# Fitting a minibinder to an HTH cro/C1-type domain-containing protein

The surface this binder covers is mostly helical, running from a patch rich in leucine and methionine to a polar, partly acidic edge. It belongs to an HTH cro/C1-type domain-containing protein from Fastidiosibacteraceae.

Target sequence: MRMNINAYSHLKEMLGERLTLAMAVRSIRETDNISQGDMAKQLNVTQAYLSDIENRRKMISPKKAAEIADILGQSQKQFIRLAIQDLLDRDGLHYDVDLHDVA

Starting binder, 87 residues: DKLFKRIKETLEKNPEKAERKKIFEKIEKKAKEFGITIEMLDEAIDNGDRKFLFKVFSKLVEAFSDDPETKDMVLKYLIAVMLVLNS

Here is the predicted structure of the unmutated complex.
């Protein structure tokens, strides 16, 4: 399905900021009523590492984002996009990241 | 399976999650006051009805403006919904 730019703009307005990878991971975990410790075990990371991701103390590489997406049953493309967008936003680079599959 | 059905069933089967269950019940009760059931939310997700979903969640966010804990959970549910819709 093609990414809906209007949906992301509306979400940004409701959140007060752009959706981040940290928000996505935390929202999946809390929506599924999973403890931080249990999710860390699912991701094969320490609870401290997961806490750092969720609290934006750690940036995640596109490769790690893809691995996390696979474990959580999420789109690799979506998580990779969030990870790259987070890096641009951290550095104050005002661009929208969009990803397309290559043939 | 269905996102909100799964959330509700998980909370009903895990009594140790009583605080989270109270928050969910508060959200469900408020949605019902607007005429919206969790079945309607799950159907809207299946149909990709973004307009309906944003309208409902906007009303829920407004309704809980003075209840930050519940408002935060409404926003987390919305993020989860959007991740499903954009996958």
């Amino acid at each position: 399905m093609r990414m809906n730019i209007n949906a992301y703009s509306h979400l940004k307005e409701m959140l007060g900021e752009r959706l981040t990878l940290a928000m996505a991971v935390r929202s999946i975990r809390e929506t599924d009523n999973i403890s931080q410790g249990d999710m860390a075990k699912q991701l094969n990371v320490t609870q401290a590492y997961l806490s750092d991701i969720e609290n934006r103390r750690k940036m995640i590489s596109p490769k790690k984002a893809a691995e996390i997406a696979d474990i959580l049953g999420q789109s690799q493309k979506q998580f990779i996009r969030l990870a790259i967008q987070d890096l641009l936003d951290r550095d104050g680079l005002h661009y929208d990241v969009d990803l397309h599959d290559v043939a | 399976d269905k996102l909100f059905k799964r959330i509700k069933e998980t909370l009903e089967k895990n009594p140790e999650k009583a605080e989270r269950k109270k928050i969910f019940e508060k959200i469900e009760k408020k949605a019902k006051e607007f005429g919206i059931t969790i079945e309607m939310l799950d159907e809207a997700i299946d149909n990709g009805d973004r307009k309906f979903l944003f309208k409902v969640f906007s009303k829920l966010v407004e309704a809980f403006s003075d209840d930050p804990e519940t408002k935060d959970m409404v926003l987390k549910y919305l993020i989860a919904v959007m991740l499903v819709l954009n996958s």

All structures and binding outcomes here are computed, not measured. Each candidate is made from the best design so far, called the reference, and compared with it.

## Helices 4 and 5 against the target's helices

What follows from Y77L and L83N in binder helix 5, where Y77 rests on target T31 and L83 on target A24, I28 and Q78?

Predicted binding is much weaker, and both edits are dropped. No reliable pose emerges, so losing hydrophobic contact is only a possible cause.

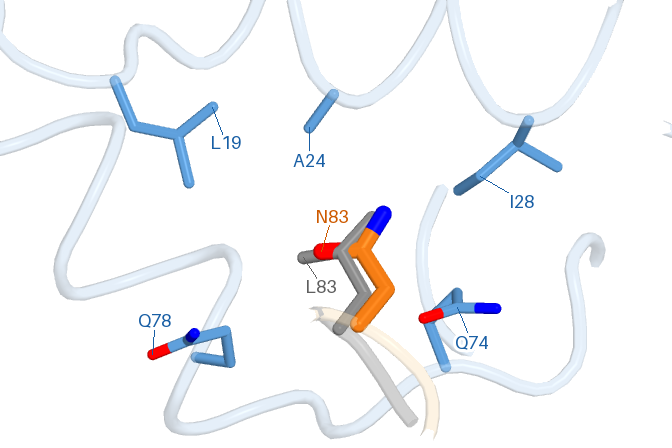
L83N, overlaid on the earlier pose, with the old side chain gray, the new orange, and target residues including A24, I28 and Q78 blue. These views use one predicted model apiece and draw its polar contacts as dashes; the description keeps to bonds found in a majority of the models.

What if L83A shortens that same leucine while L11K replaces a helix 1 leucine touching target N33?

Computed binding goes down sharply, again without a trustworthy pose, and the reference stands. Position 83 is a shared suspect, though neither candidate isolates it.

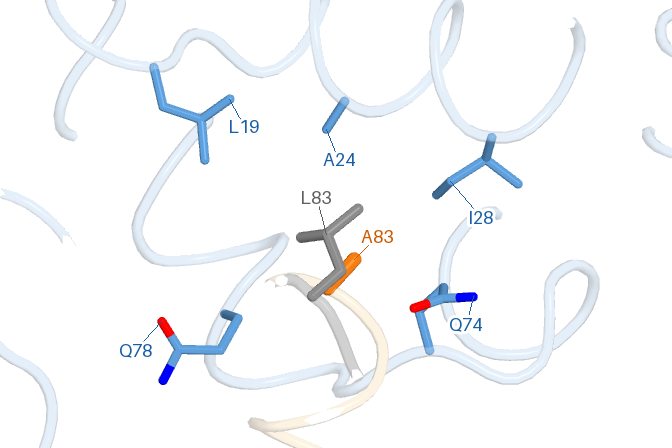
L83A near target A24, I28 and Q78.

In helix 4, binder R50 grazes target N4 and A7, while F54 covers target A7, H10, L11 and M14. How do R50Y and F54L fare?

Predicted binding is stronger, and both edits enter the reference. Y50 lies against target M1, N4 and A7 and hydrogen-bonds to N4, while L54 keeps only A7 and H10. The tyrosine's broad ring may supply the gain, but the edits are not separated.

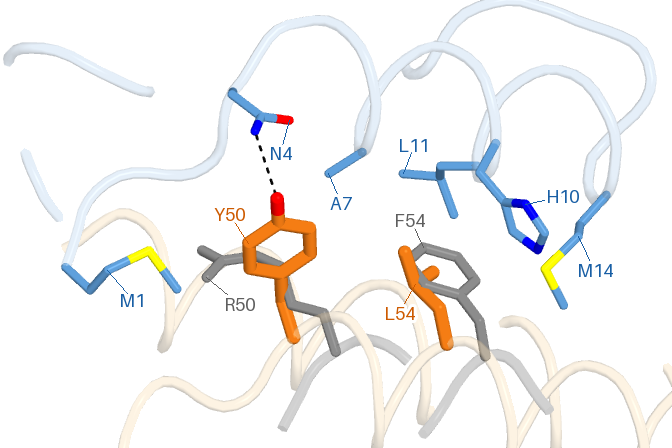
F54L and R50Y with target M1, N4, A7, H10, L11 and M14.

What does Y77L do alone, replacing the ring that meets target T31?

The predicted effect is strongly negative, so tyrosine stays. L77 still touches T31, but binder K17 and M73 lose their packing against target N33 and E30, and binder D72 approaches the like-charged E30. The ring may help position this part of the binder.

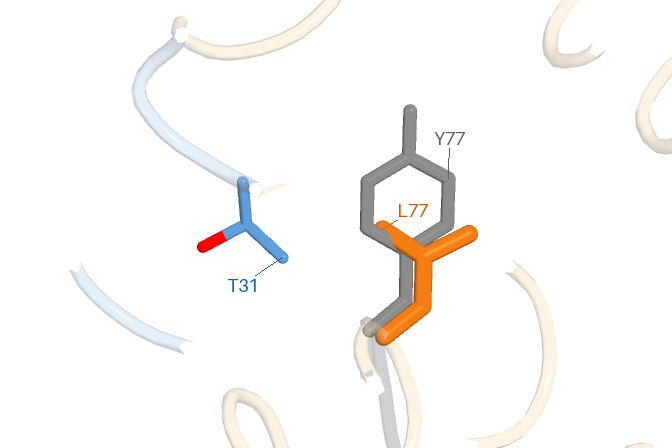
Y77L beside target T31.

And L83Y alone, putting a ring where leucine meets target A24, I28 and Q78?

Computed binding falls steeply, and leucine is retained. Y83 reaches target L19, F79 and L82 but leaves I28. The site probably suits leucine's size and shape, and touching more residues need not mean fitting better.

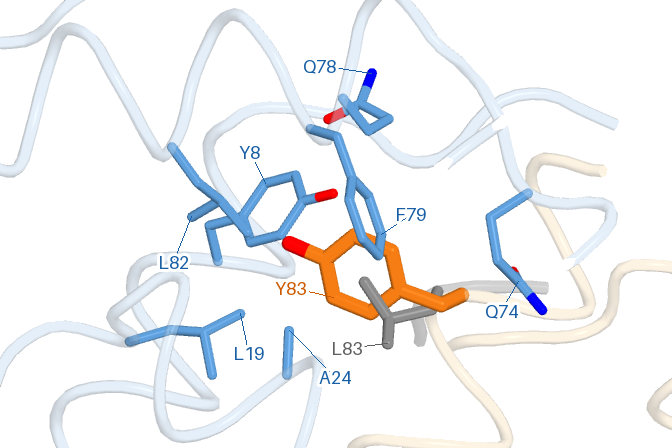
L83Y among target L19, A24, Q78, F79 and L82.

Binder A80, a turn earlier in helix 5, touches only target T31. What comes of A80V?

The edit is predicted to be advantageous and joins the reference. V80 contacts target S27 and I28 as well as T31, suggesting that its branched side chain fills spare room between the helices.

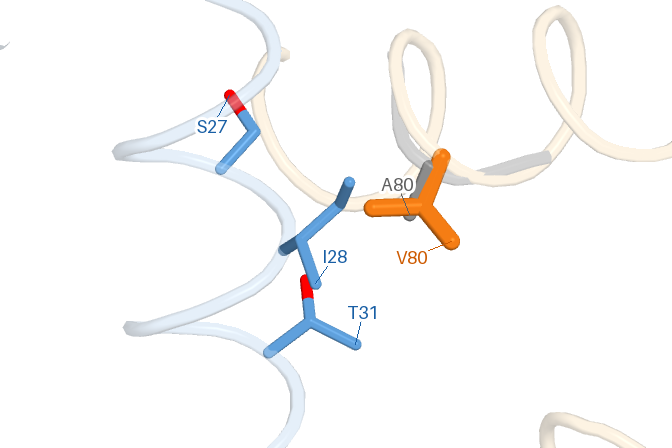
A80V facing target S27, I28 and T31.

Binder loop residue K17 touches target N33 and hydrogen-bonds to its backbone, while I79 in helix 5 meets target L15, L19 and S27. What do K17E and I79T do?

Predicted binding is weaker, and neither is kept. E17 loses the backbone bond, T79 loses target L15, and binder N86 loses its hydrogen bond to target Y8. A smaller, polar residue beside leucines is plausibly costly, though either edit could be responsible.

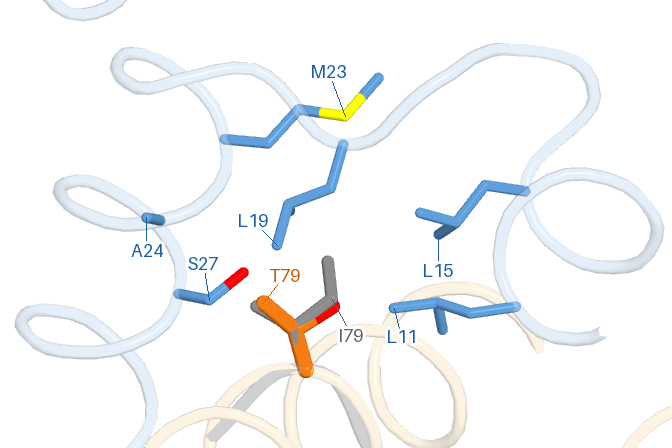
I79T with target L15, L19 and S27.

## The target's N-terminal segment and acidic edge

Suppose K17L replaces that lysine beside target N33, and N86D replaces a helix 5 asparagine hydrogen-bonded to target Y8 and Q78. Which way does the prediction move?

Computed binding goes up, making this the reference. L17 keeps contact with N33 without the backbone bond. D86 still touches Y8 and Q78, bonding only to Y8, and both it and binder L85 now reach target M3. That added packing may explain the gain, which belongs to the pair.

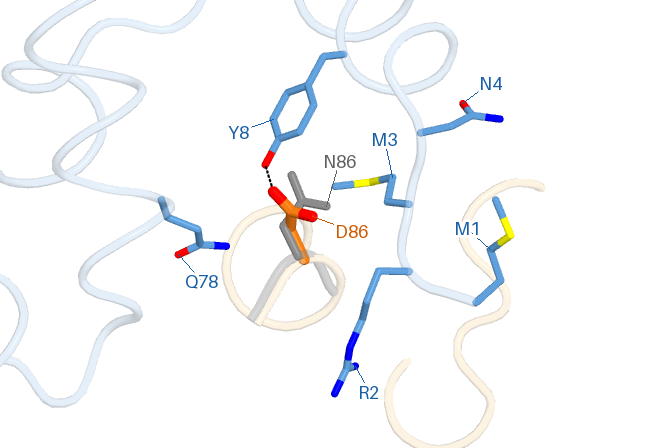
N86D near target M3, Y8 and Q78.

How does D86L fare, given that the aspartate touches target M3, Y8 and Q78 and hydrogen-bonds to Y8?

It is predicted to be tolerated, with no clear gain, so D86 stays. Leucine keeps the same neighbors without the bond, suggesting that the bond is dispensable or that nonpolar contact compensates.

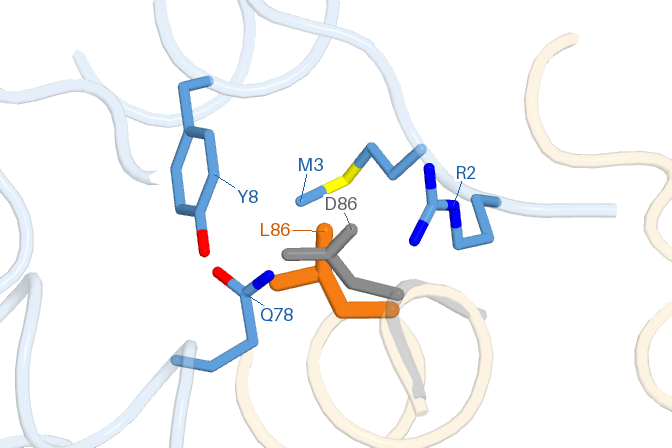
D86L with target R2, M3, Y8 and Q78.

Binder R6 in helix 1 forms a salt bridge with target D32, and L85 in helix 5 rests against target M3. What happens with R6L and L85H?

The predicted effect is negative, and the reference holds. L6 has no lasting target contact. H85 still meets M3, but binder D86 loses its packing against M3 and Y8. Either the missing bridge or the disturbed helix end could matter.

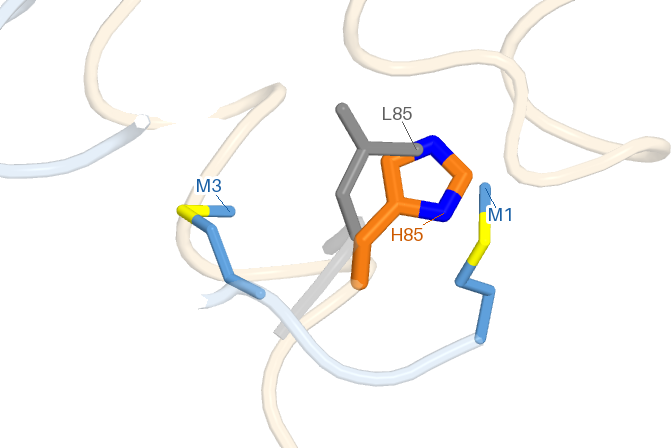
L85H beside target M1 and M3.

Binder F57 in helix 4 brushes target M14. K76 in helix 5 touches target S27 and pairs with E30, though near the positive R26. What do F57M and K76E bring?

Predicted binding weakens, so both are discarded. M57 makes no steady target contact, E76 sits against the negative E30, and binder M73 and L75 lose target E30 and M14, respectively. Turning a salt bridge into repulsion is a likely contributor.

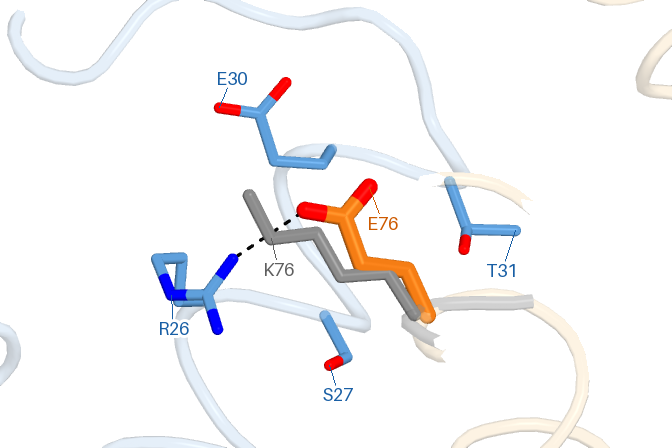
K76E with target R26, S27, E30 and T31.

What about S65K, in a binder loop with no steady target contact, together with V80A, at the valine touching target S27, I28 and T31?

Computed binding goes down, and neither edit carries forward. K65 finds no lasting partner, while A80 keeps only T31. This mirrors the isolated A80V result and points to lost packing.

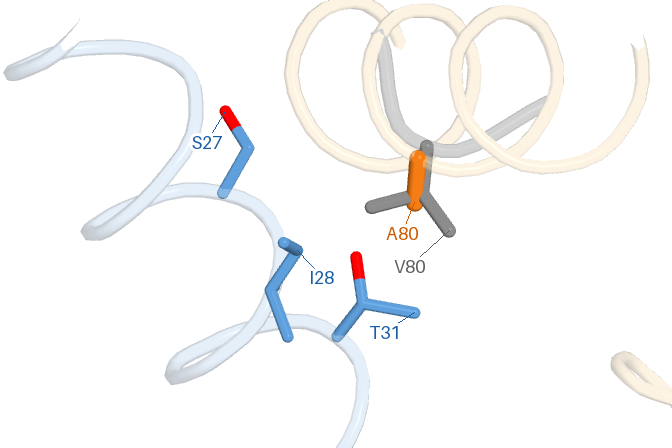
V80A facing target S27, I28 and T31.

What is the effect of R6K, which keeps the charge of the arginine paired with target D32?

Predicted binding is about the same, and R6 remains. K6 makes no persistent target contact, so the salt bridge appears to contribute little. That shifts suspicion toward L85H in the earlier pair.

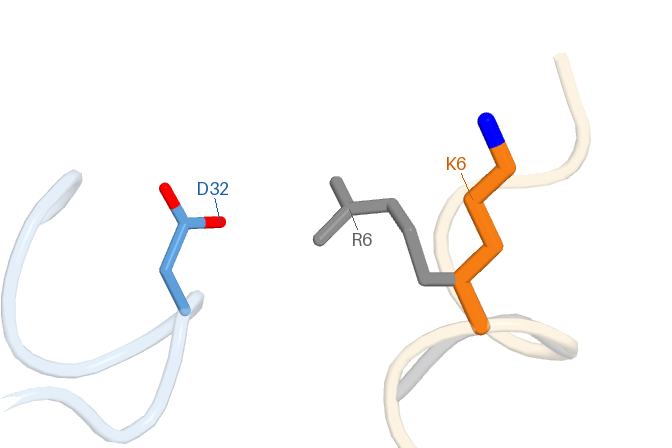
R6K near target D32.

## Around target M3, T31 and N33

Binder Y50 now lies on target M3 and A7, and M73 in helix 5 on target E30. How do Y50R and M73R compare with the reference?

The pair is predicted to be damaging and is set aside. R50 touches and hydrogen-bonds to target N4, while R73 hardly reaches E30 despite its opposite charge. Binder M82 and L85 lose target M3, and M82 also loses target L11, suggesting that Y50 supports the surrounding packing.

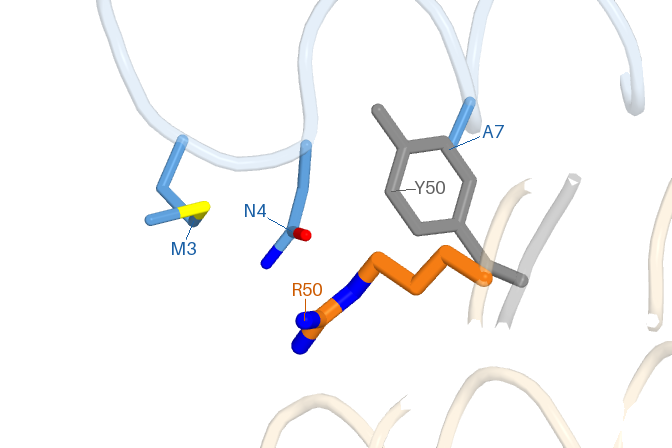
Y50R with target M3, N4 and A7.

What if L17W and L85Y put aromatic rings in place of the binder leucines touching target N33 and M3?

Predicted binding is weaker, so the leucines stay. W17 bonds to the N33 backbone and adds target I34 and S35, while Y85 adds target M1. Binder S58 loses a hydrogen bond to target H10, but that also happens with the tolerated D86L. The contacts leave this result unexplained.

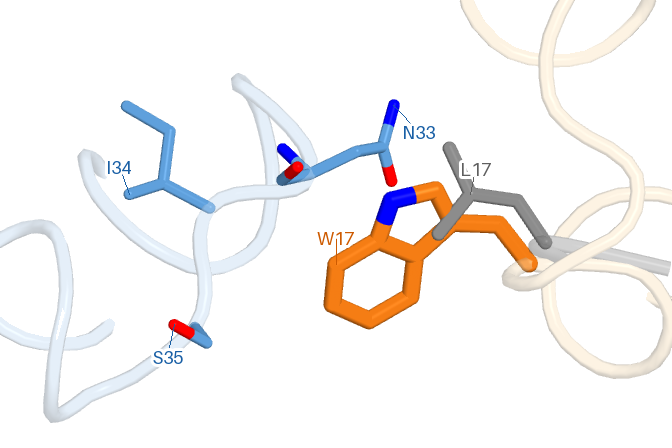
L17W alongside target N33, I34 and S35.

Binder T10 in helix 1 skims target D32 and N33, and V80 meets target S27, I28 and T31. Where do T10K and V80H lead?

Computed binding is essentially unchanged, and the reference is kept. K10 hydrogen-bonds to the backbone of D32 and N33, while H80 touches I28 and hydrogen-bonds to T31. These bonds may offset lost valine packing, or each edit may be neutral.

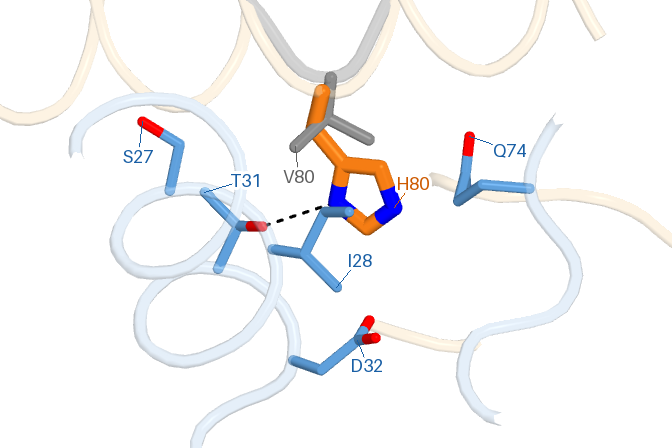
V80H among target S27, I28, T31 and D32.

Binder R20 in helix 2 hydrogen-bonds to target N33 and the E30 backbone, near the positive R29, and binder L85 touches target M3. What results from R20K and L85V?

The predicted effect is neutral, and neither is adopted. K20 preserves the bonds without the close approach to R29, and V85 still meets M3, so these similar side chains seem to do similar jobs.

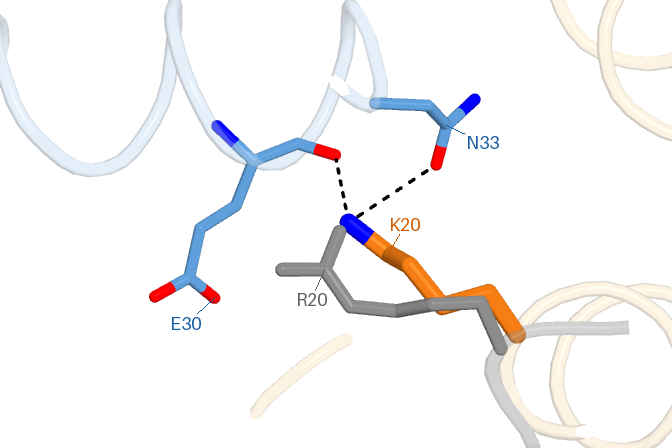
R20K with target E30 and N33.

## The whole interface

The best design carries K17L, R50Y, F54L, A80V and N86D, and its predicted binding is far stronger than the starting binder's, with a confidently modelled interface.

Final sequence: DKLFKRIKETLEKNPELAERKKIFEKIEKKAKEFGITIEMLDEAIDNGDYKFLLKVFSKLVEAFSDDPETKDMVLKYLIVVMLVLDS

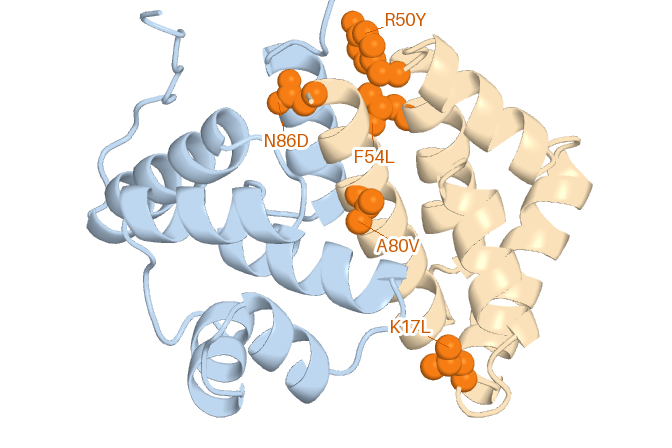
The final complex, with the target pale blue, the binder pale orange and side chains that differ from the start as orange spheres.

The predictions favor a largely hydrophobic face on binder helix 5. The clearest preferences are tyrosine at 77 against target T31, valine over alanine at 80 against target S27, I28 and T31, and leucine at 83 against target A24 and I28. Binder L75, L78, I79 and M82 complete this face in the model.

Paired edits give less certain support to binder Y50 with L54 near target A7, L17 with D86 at the edges, a nonpolar residue at 79, and a positive charge at 76 opposite target E30. Binder position 86 also accepts leucine, 85 accepts valine, and 6 and 20 accept lysine.

The predictions disfavor leucine at 77 and tyrosine at 83 and, more tentatively, small or polar residues at 79 and 83, an acid at 76, and rings at 17 and 85. Overall, they favor side chains sized to their sites over those that simply reach more of the target.